# Reading a Nanobody Interface on an Acylphosphatase

## The target and its site

The target is an acylphosphatase from Tropicimonas, a member of a family of small enzymes that hydrolyze acyl phosphates. The sequence used here may be one domain of the full protein. The binder is a nanobody, a single antibody domain that usually meets its target through three loops, CDR1, CDR2 and CDR3.

Structures and binding effects alike are computed, not measured: a model's interface score, evaluated in silico, stands in for an experiment.

Target sequence: MEWDVVKVRVHGRVQGVGYRAWCREEAAVRGLNGWVRNESDGSVTVLIAGPTSTVAEMARLLEHGPSAARVTEVESAHHSGKVAQGFRIEL

Starting nanobody sequence: EVQLVESGGGLVQAGGSLRLSCVASGIITNETRLAWYRQPPGNERDWVATIVRVSKYYADSVKGRFTVSRDNAKNTLYLQMNSLEPEDTATYYCWDENRKIWGQGTLVTVSS

Residues are numbered sequentially along each chain, so nanobody positions do not follow a standard antibody scheme.

In the starting model, CDR2 does most of the work. It meets two features of the target: a helix carrying R60 and E63, and a strand running through T72, E73, V74, S76 and A77. The nanobody's R53 forms a salt bridge with the target's E63, while also lying close to R60, a residue of like charge. V54 sits against E63, T72 and V74, and its backbone hydrogen-bonds to the backbone of V74. S55 hydrogen-bonds to E63. K56 forms a salt bridge with E73, and its backbone pairs with those of V74 and S76. Y57 rests on S76, and K63, a framework residue just past the loop, lies against A77.

Each variant below is compared with the running best, which at first is this starting design.

## The middle and end of CDR2

The first variant is Y57F, near the end of CDR2. Predicted affinity is essentially unchanged, and the running best stays as it is. Tyrosine and phenylalanine differ only by a hydroxyl group, and both lie against the target's S76 in the models. The hydroxyl therefore probably contributes little here.

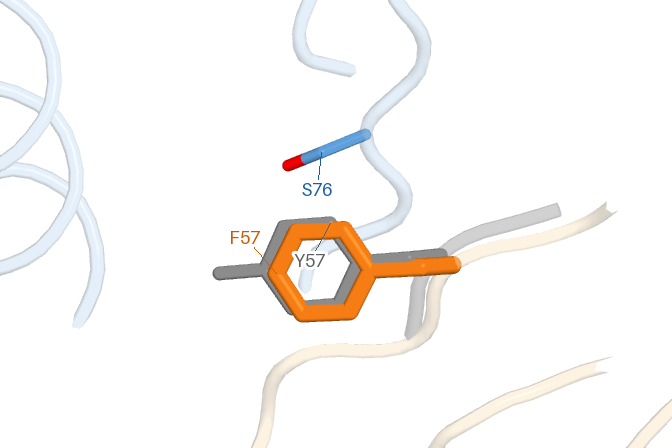
Y57F, with the old side chain in gray, the new one in orange and the target's S76 in blue. In every panel, a dashed line is a polar contact in that particular model; the text follows the consensus of the predictions, so the two can differ.

The next variant is V54I, in the middle of CDR2. Predicted affinity is higher, so I54 is carried forward in the running best. Valine already touches the target's E63, T72 and V74. Isoleucine keeps all three contacts and the backbone hydrogen bond to V74, and adds a contact with V71. The likely reason is size: one extra carbon gives more nonpolar surface to bury against the target.

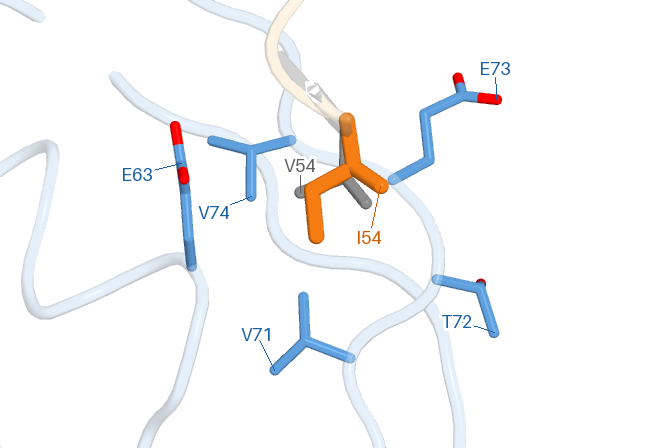
V54I beside the target's E63, V71, T72, E73 and V74.

V52Y/Y57T changes two CDR2 positions at once. Predicted affinity is lower, and neither substitution is kept. V52 has only a marginal contact with the target's E63, and Y52 has no lasting one. At position 57, threonine replaces tyrosine's packing on S76 with a hydrogen bond, while the neighboring Y58 gains a contact with E75. The larger change is at R53, which is not itself substituted but loses its contact with R60 and its salt bridge with E63. That loss may explain the drop, though the pair does not show which substitution causes it.

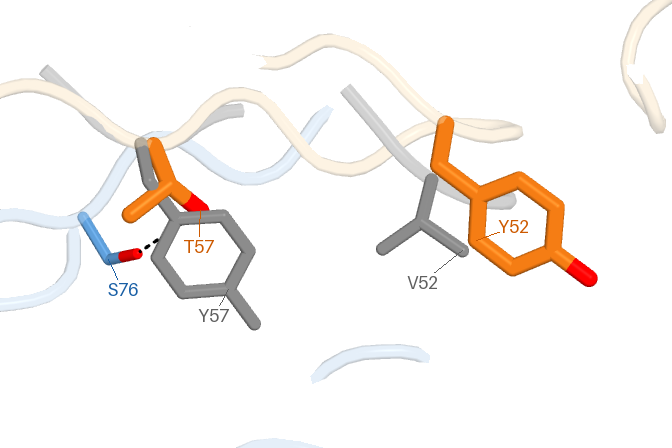
V52Y/Y57T, shown with the target's S76.

## Charged positions in CDR2 and CDR1

R53K exchanges one positively charged side chain for another. Predicted affinity is much lower, and R53 stays. In the running best, R53 lies against the target's R60 and E63 and forms a salt bridge with E63. With K53, the model no longer settles on a reliable placement of the nanobody, so no new contacts can be read. Lysine keeps the charge, which suggests that charge alone does not satisfy this position.

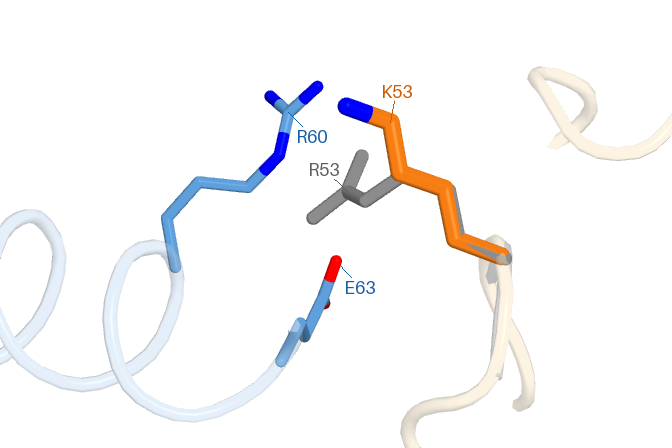
R53K, laid onto the earlier design's pose, near the target's R60 and E63.

K56H alters the other CDR2 residue that forms a salt bridge. Predicted affinity is much lower, and K56 is retained. The lysine lies along the target's E73 and pairs with its negative charge, while its backbone bonds to V74 and S76. The histidine variant has no dependable modeled pose. Histidine is largely uncharged near neutral pH, so a weakened attraction to E73 is a plausible cause.

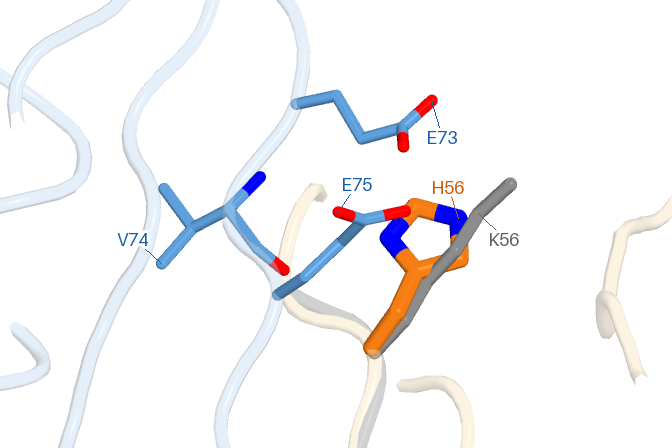
K56H, laid onto the earlier design's pose, near the target's E73, V74 and E75.

E31L moves to CDR1, replacing a negatively charged residue with a nonpolar one. Predicted affinity is much lower, and E31 remains. Yet E31 has no consistent contact with the target in the running best, and the variant's pose is too uncertain to interpret. The contacts do not explain this result.

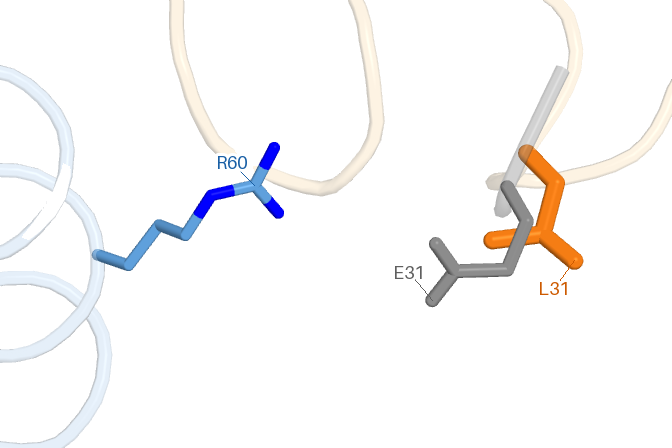
E31L in CDR1, shown with the target's R60.

R53E returns to CDR2 and reverses the charge at position 53. Predicted affinity is much lower, and the arginine stays again. R53 pairs with the target's E63, whereas a glutamate would bring a second negative charge toward it. Repulsion is a reasonable inference, although the model offers no trustworthy pose in which to see it.

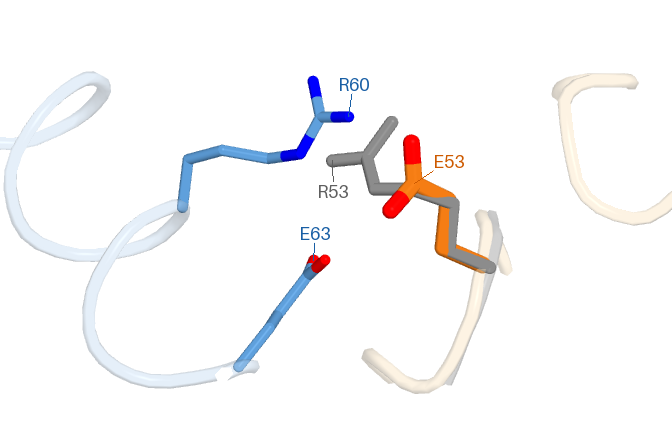
R53E, laid onto the earlier design's pose, near the target's R60 and E63.

## Across CDR2 and CDR1

Y57I/Y58R replaces two neighboring tyrosines at the end of CDR2. Predicted affinity is about the same, and the running best keeps both tyrosines. I57 makes only slight contact with the target's S76, where Y57 packs more fully. Position 58 holds its backbone hydrogen bond to the backbone of S76 whether the side chain is tyrosine or arginine. The framework residue K63 also loses its contact with A77. These losses appear to cost little overall, perhaps because the main charged contacts are not among them.

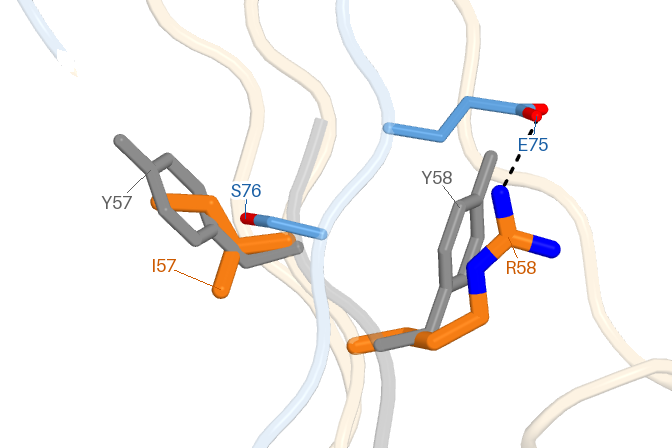
Y57I/Y58R beside the target's E75 and S76.

E31F/S55R combines a CDR1 substitution with one in CDR2. Predicted affinity is much lower, and neither is adopted. E31 again starts without a steady target contact, while S55 begins with a hydrogen bond to the target's E63. The variant has no reliable pose. E31L alone already brings a large predicted loss, so the change at position 31 may be enough to account for this one, but the effect of S55R cannot be separated.

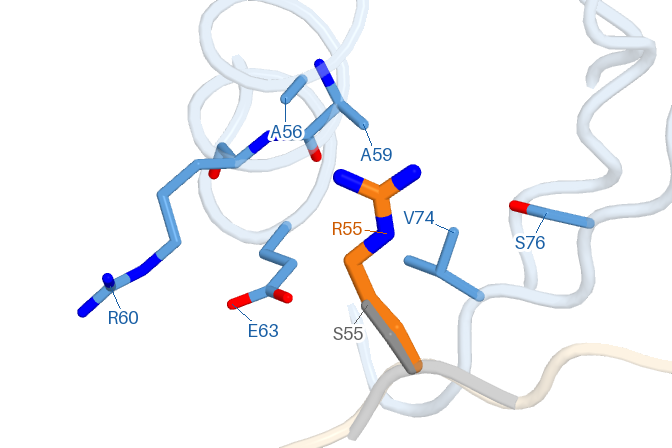
S55R from the E31F/S55R variant, laid onto the earlier design's pose, near the target's A56, A59, R60, E63, V74 and S76.

K56I places a branched, nonpolar side chain at position 56. Predicted affinity is much lower, so the lysine is kept. Isoleucine has no charge to offer the target's E73, which probably matters at a position whose side chain forms a salt bridge. The model does not arrive at a confident arrangement for the variant, so the fate of the backbone bonds to V74 and S76 is unknown.

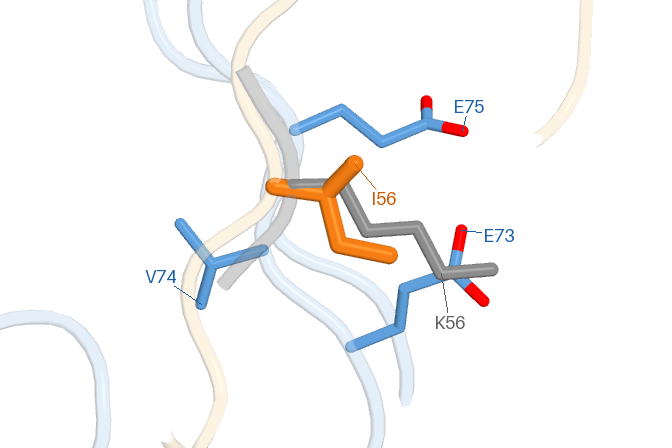
K56I, laid onto the earlier design's pose, near the target's E73, V74 and E75.

I54Y exchanges the isoleucine carried in the running best for a large aromatic residue. Predicted affinity is much lower, and I54 stays. Isoleucine lies against the target's E63, V71, T72 and V74. Tyrosine is bulkier and carries a polar hydroxyl, so it may not fit where the smaller nonpolar side chain does. With no dependable pose, that remains an inference.

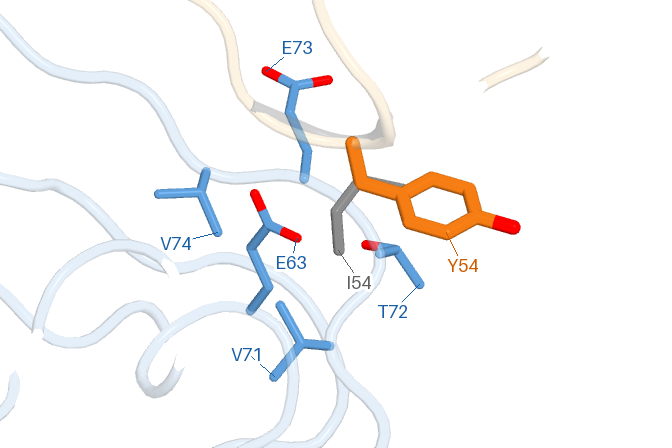
I54Y, laid onto the earlier design's pose, near the target's E63, V71, T72, E73 and V74.

R53L/Y58R removes a positive charge at one CDR2 position and adds one at another. Predicted affinity is much lower, and the running best does not change. R53 supplies the salt bridge with the target's E63, which leucine cannot form. Y58 supplies a backbone hydrogen bond to S76. R58 also appears in Y57I/Y58R, where prediction shows no loss, so suspicion leans toward R53L. The pair does not prove it, and its pose is unresolved.

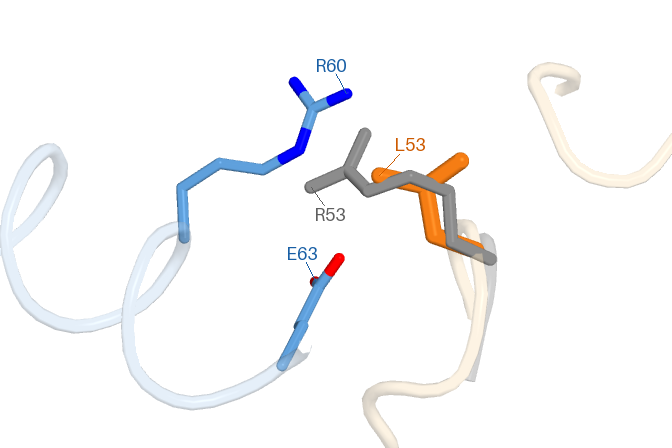
R53L from the R53L/Y58R variant, laid onto the earlier design's pose, near the target's R60 and E63.

K56L tries a different nonpolar side chain at position 56. Predicted affinity is much lower, and K56 remains in place. Like isoleucine, leucine cannot pair with the charge on the target's E73. The outcome is consistent with a need for positive charge here, though once more there is no firm pose from which to read replacement contacts.

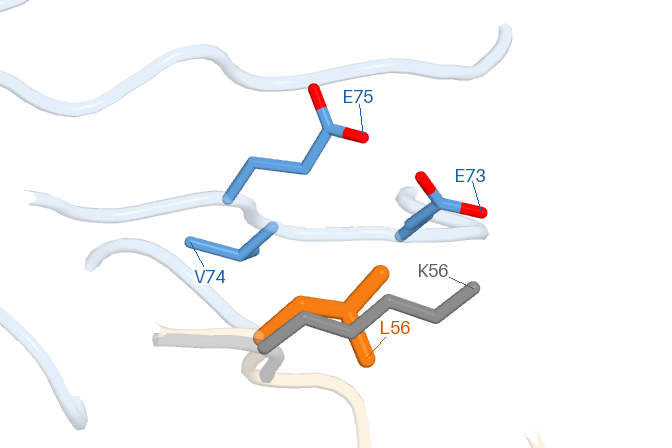
K56L, laid onto the earlier design's pose, near the target's E73, V74 and E75.

## CDR2 from position 53 to 58

Y57V puts a small nonpolar residue at position 57. Predicted affinity is nearly identical, and Y57 is retained. V57 makes only a faint contact with the target's S76. Nearby, I54 loses its contact with V74, and S55 loses its hydrogen bond to E63. Despite these changes the prediction holds steady, which suggests that none of the lost contacts is critical by itself.

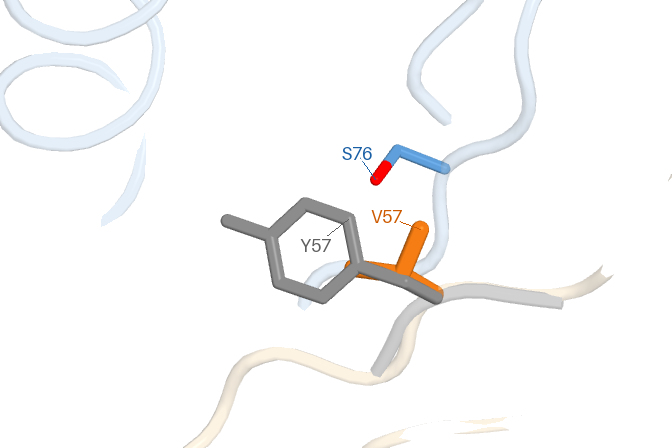
Y57V beside the target's S76.

S55V/Y58G makes one side chain more nonpolar and removes another altogether. Predicted affinity is again about the same, and the running best is left alone. V55 gives up the hydrogen bond to the target's E63 but lies against E63 and V74 instead. G58 has no lasting target contact, so the backbone hydrogen bond to S76 is gone, as is K63's contact with A77. The new packing by V55 may offset some of the losses, but the paired design cannot show how the two substitutions balance.

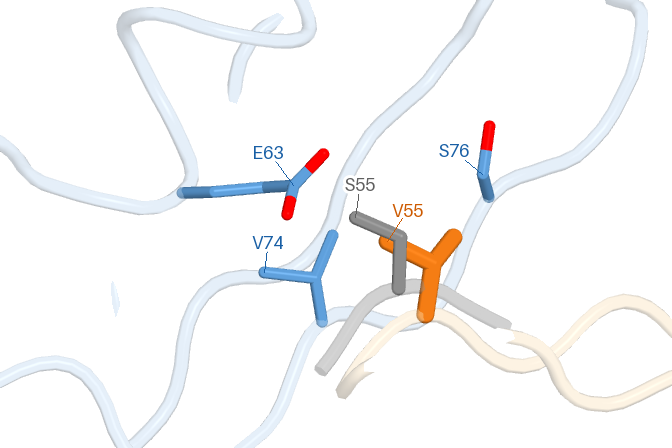
S55V from the S55V/Y58G variant, near the target's E63, V74 and S76.

S55G/Y58K changes the same two positions to different residues. Predicted affinity is much lower, and S55 and Y58 both stay. Glycine cannot supply the side-chain hydrogen bond that S55 makes to the target's E63. Yet that bond is also absent from Y57V and S55V/Y58G, neither of which shows a predicted loss. The contacts therefore do not explain the result, and with no confident pose, neither substitution can be singled out.

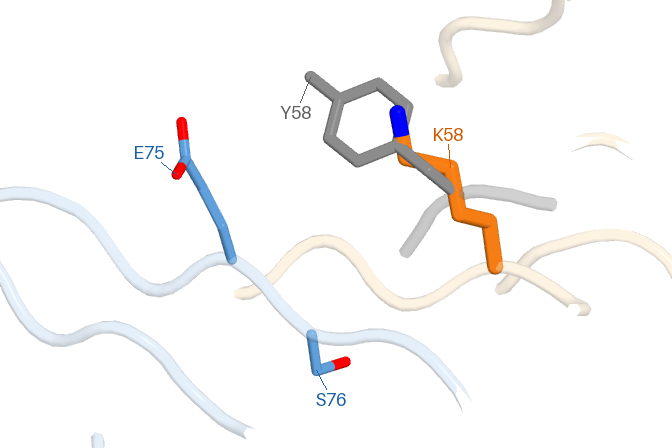
Y58K from the S55G/Y58K variant, near the target's E75 and S76.

Y57T/Y58F replaces the neighboring tyrosines with a small polar residue and an aromatic one. Predicted affinity is higher, and both substitutions join I54 in the running best. T57 exchanges packing on the target's S76 for a hydrogen bond to it. F58 keeps the backbone hydrogen bond to S76, while S55 loses its bond to E63. The new polar contact at T57 may help, but the gain belongs to the pair, since neither substitution is tested alone in this background.

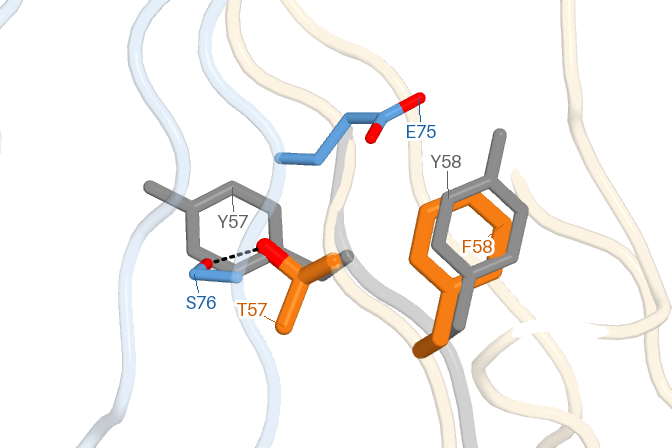
Y57T/Y58F beside the target's E75 and S76.

R53F places an uncharged aromatic residue at position 53. Predicted affinity is much lower, and R53 is kept. In the running best, the arginine lies against the target's R60 and forms a salt bridge with E63. F53 makes no lasting contact with the target. Phenylalanine cannot form a salt bridge, so losing that interaction is the likeliest reason.

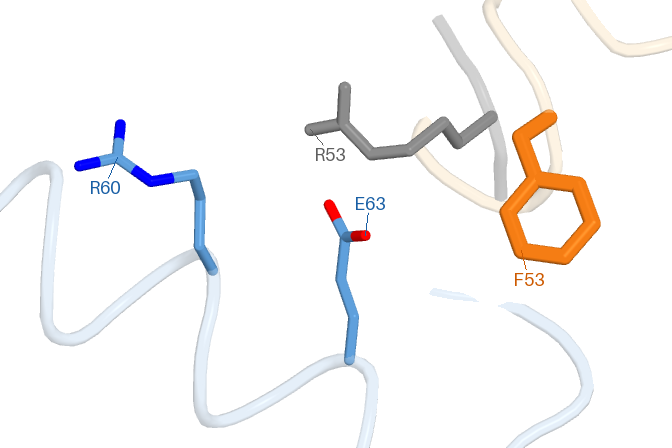
R53F beside the target's R60 and E63.

## The completed interface

The overall best design is the one carrying V54I, Y57T and Y58F. Its predicted affinity is much higher than that of the starting nanobody, and the model is moderately confident in its interface.

Final nanobody sequence: EVQLVESGGGLVQAGGSLRLSCVASGIITNETRLAWYRQPPGNERDWVATIVRISKTFADSVKGRFTVSRDNAKNTLYLQMNSLEPEDTATYYCWDENRKIWGQGTLVTVSS

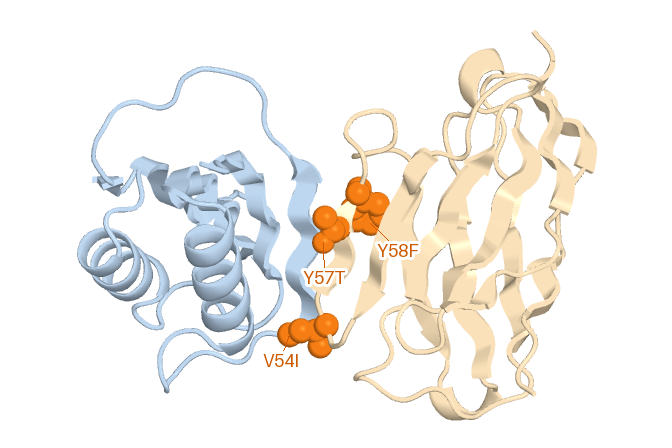
The whole final complex, with the target in pale blue, the nanobody in pale orange, and the substituted side chains at I54, T57 and F58 as orange spheres.

## What this target wants from a binder

The predictions favor a CDR2 that spans the target's helix and strand, with a positive charge matched to a glutamate on each. At position 53, arginine faces E63 on the helix. Lysine, glutamate and phenylalanine each bring a large predicted loss there, as does leucine when paired with Y58R. A positive charge seems necessary but not sufficient, so arginine is the residue to keep.

At position 56, lysine pairs with E73 on the strand. Histidine, isoleucine and leucine all fare much worse, which favors a side chain with a full positive charge. Arginine is untested there.

Between these two, position 54 favors a compact nonpolar side chain that reaches E63, V71 and T72. Isoleucine is predicted to be better than valine, while tyrosine is much worse, so the advice is to fill the space without overfilling it.

Position 57 is more permissive. Phenylalanine and valine alone leave the prediction about the same, as does isoleucine alongside Y58R. Threonine appears in one pair that falls and another that rises, so its own effect remains open. At position 58, phenylalanine is favored only in combination with T57. Arginine, glycine and lysine also appear only in pairs, and their separate effects are unresolved. Position 55 is equally uncertain: its hydrogen bond to E63 seems dispensable, but that does not make every replacement safe.

Finally, E31 in CDR1 is best left alone. Leucine there brings a large predicted loss, and so does phenylalanine combined with S55R, even though E31 has no steady contact with the target. A residue that appears idle in a model may still matter to the prediction.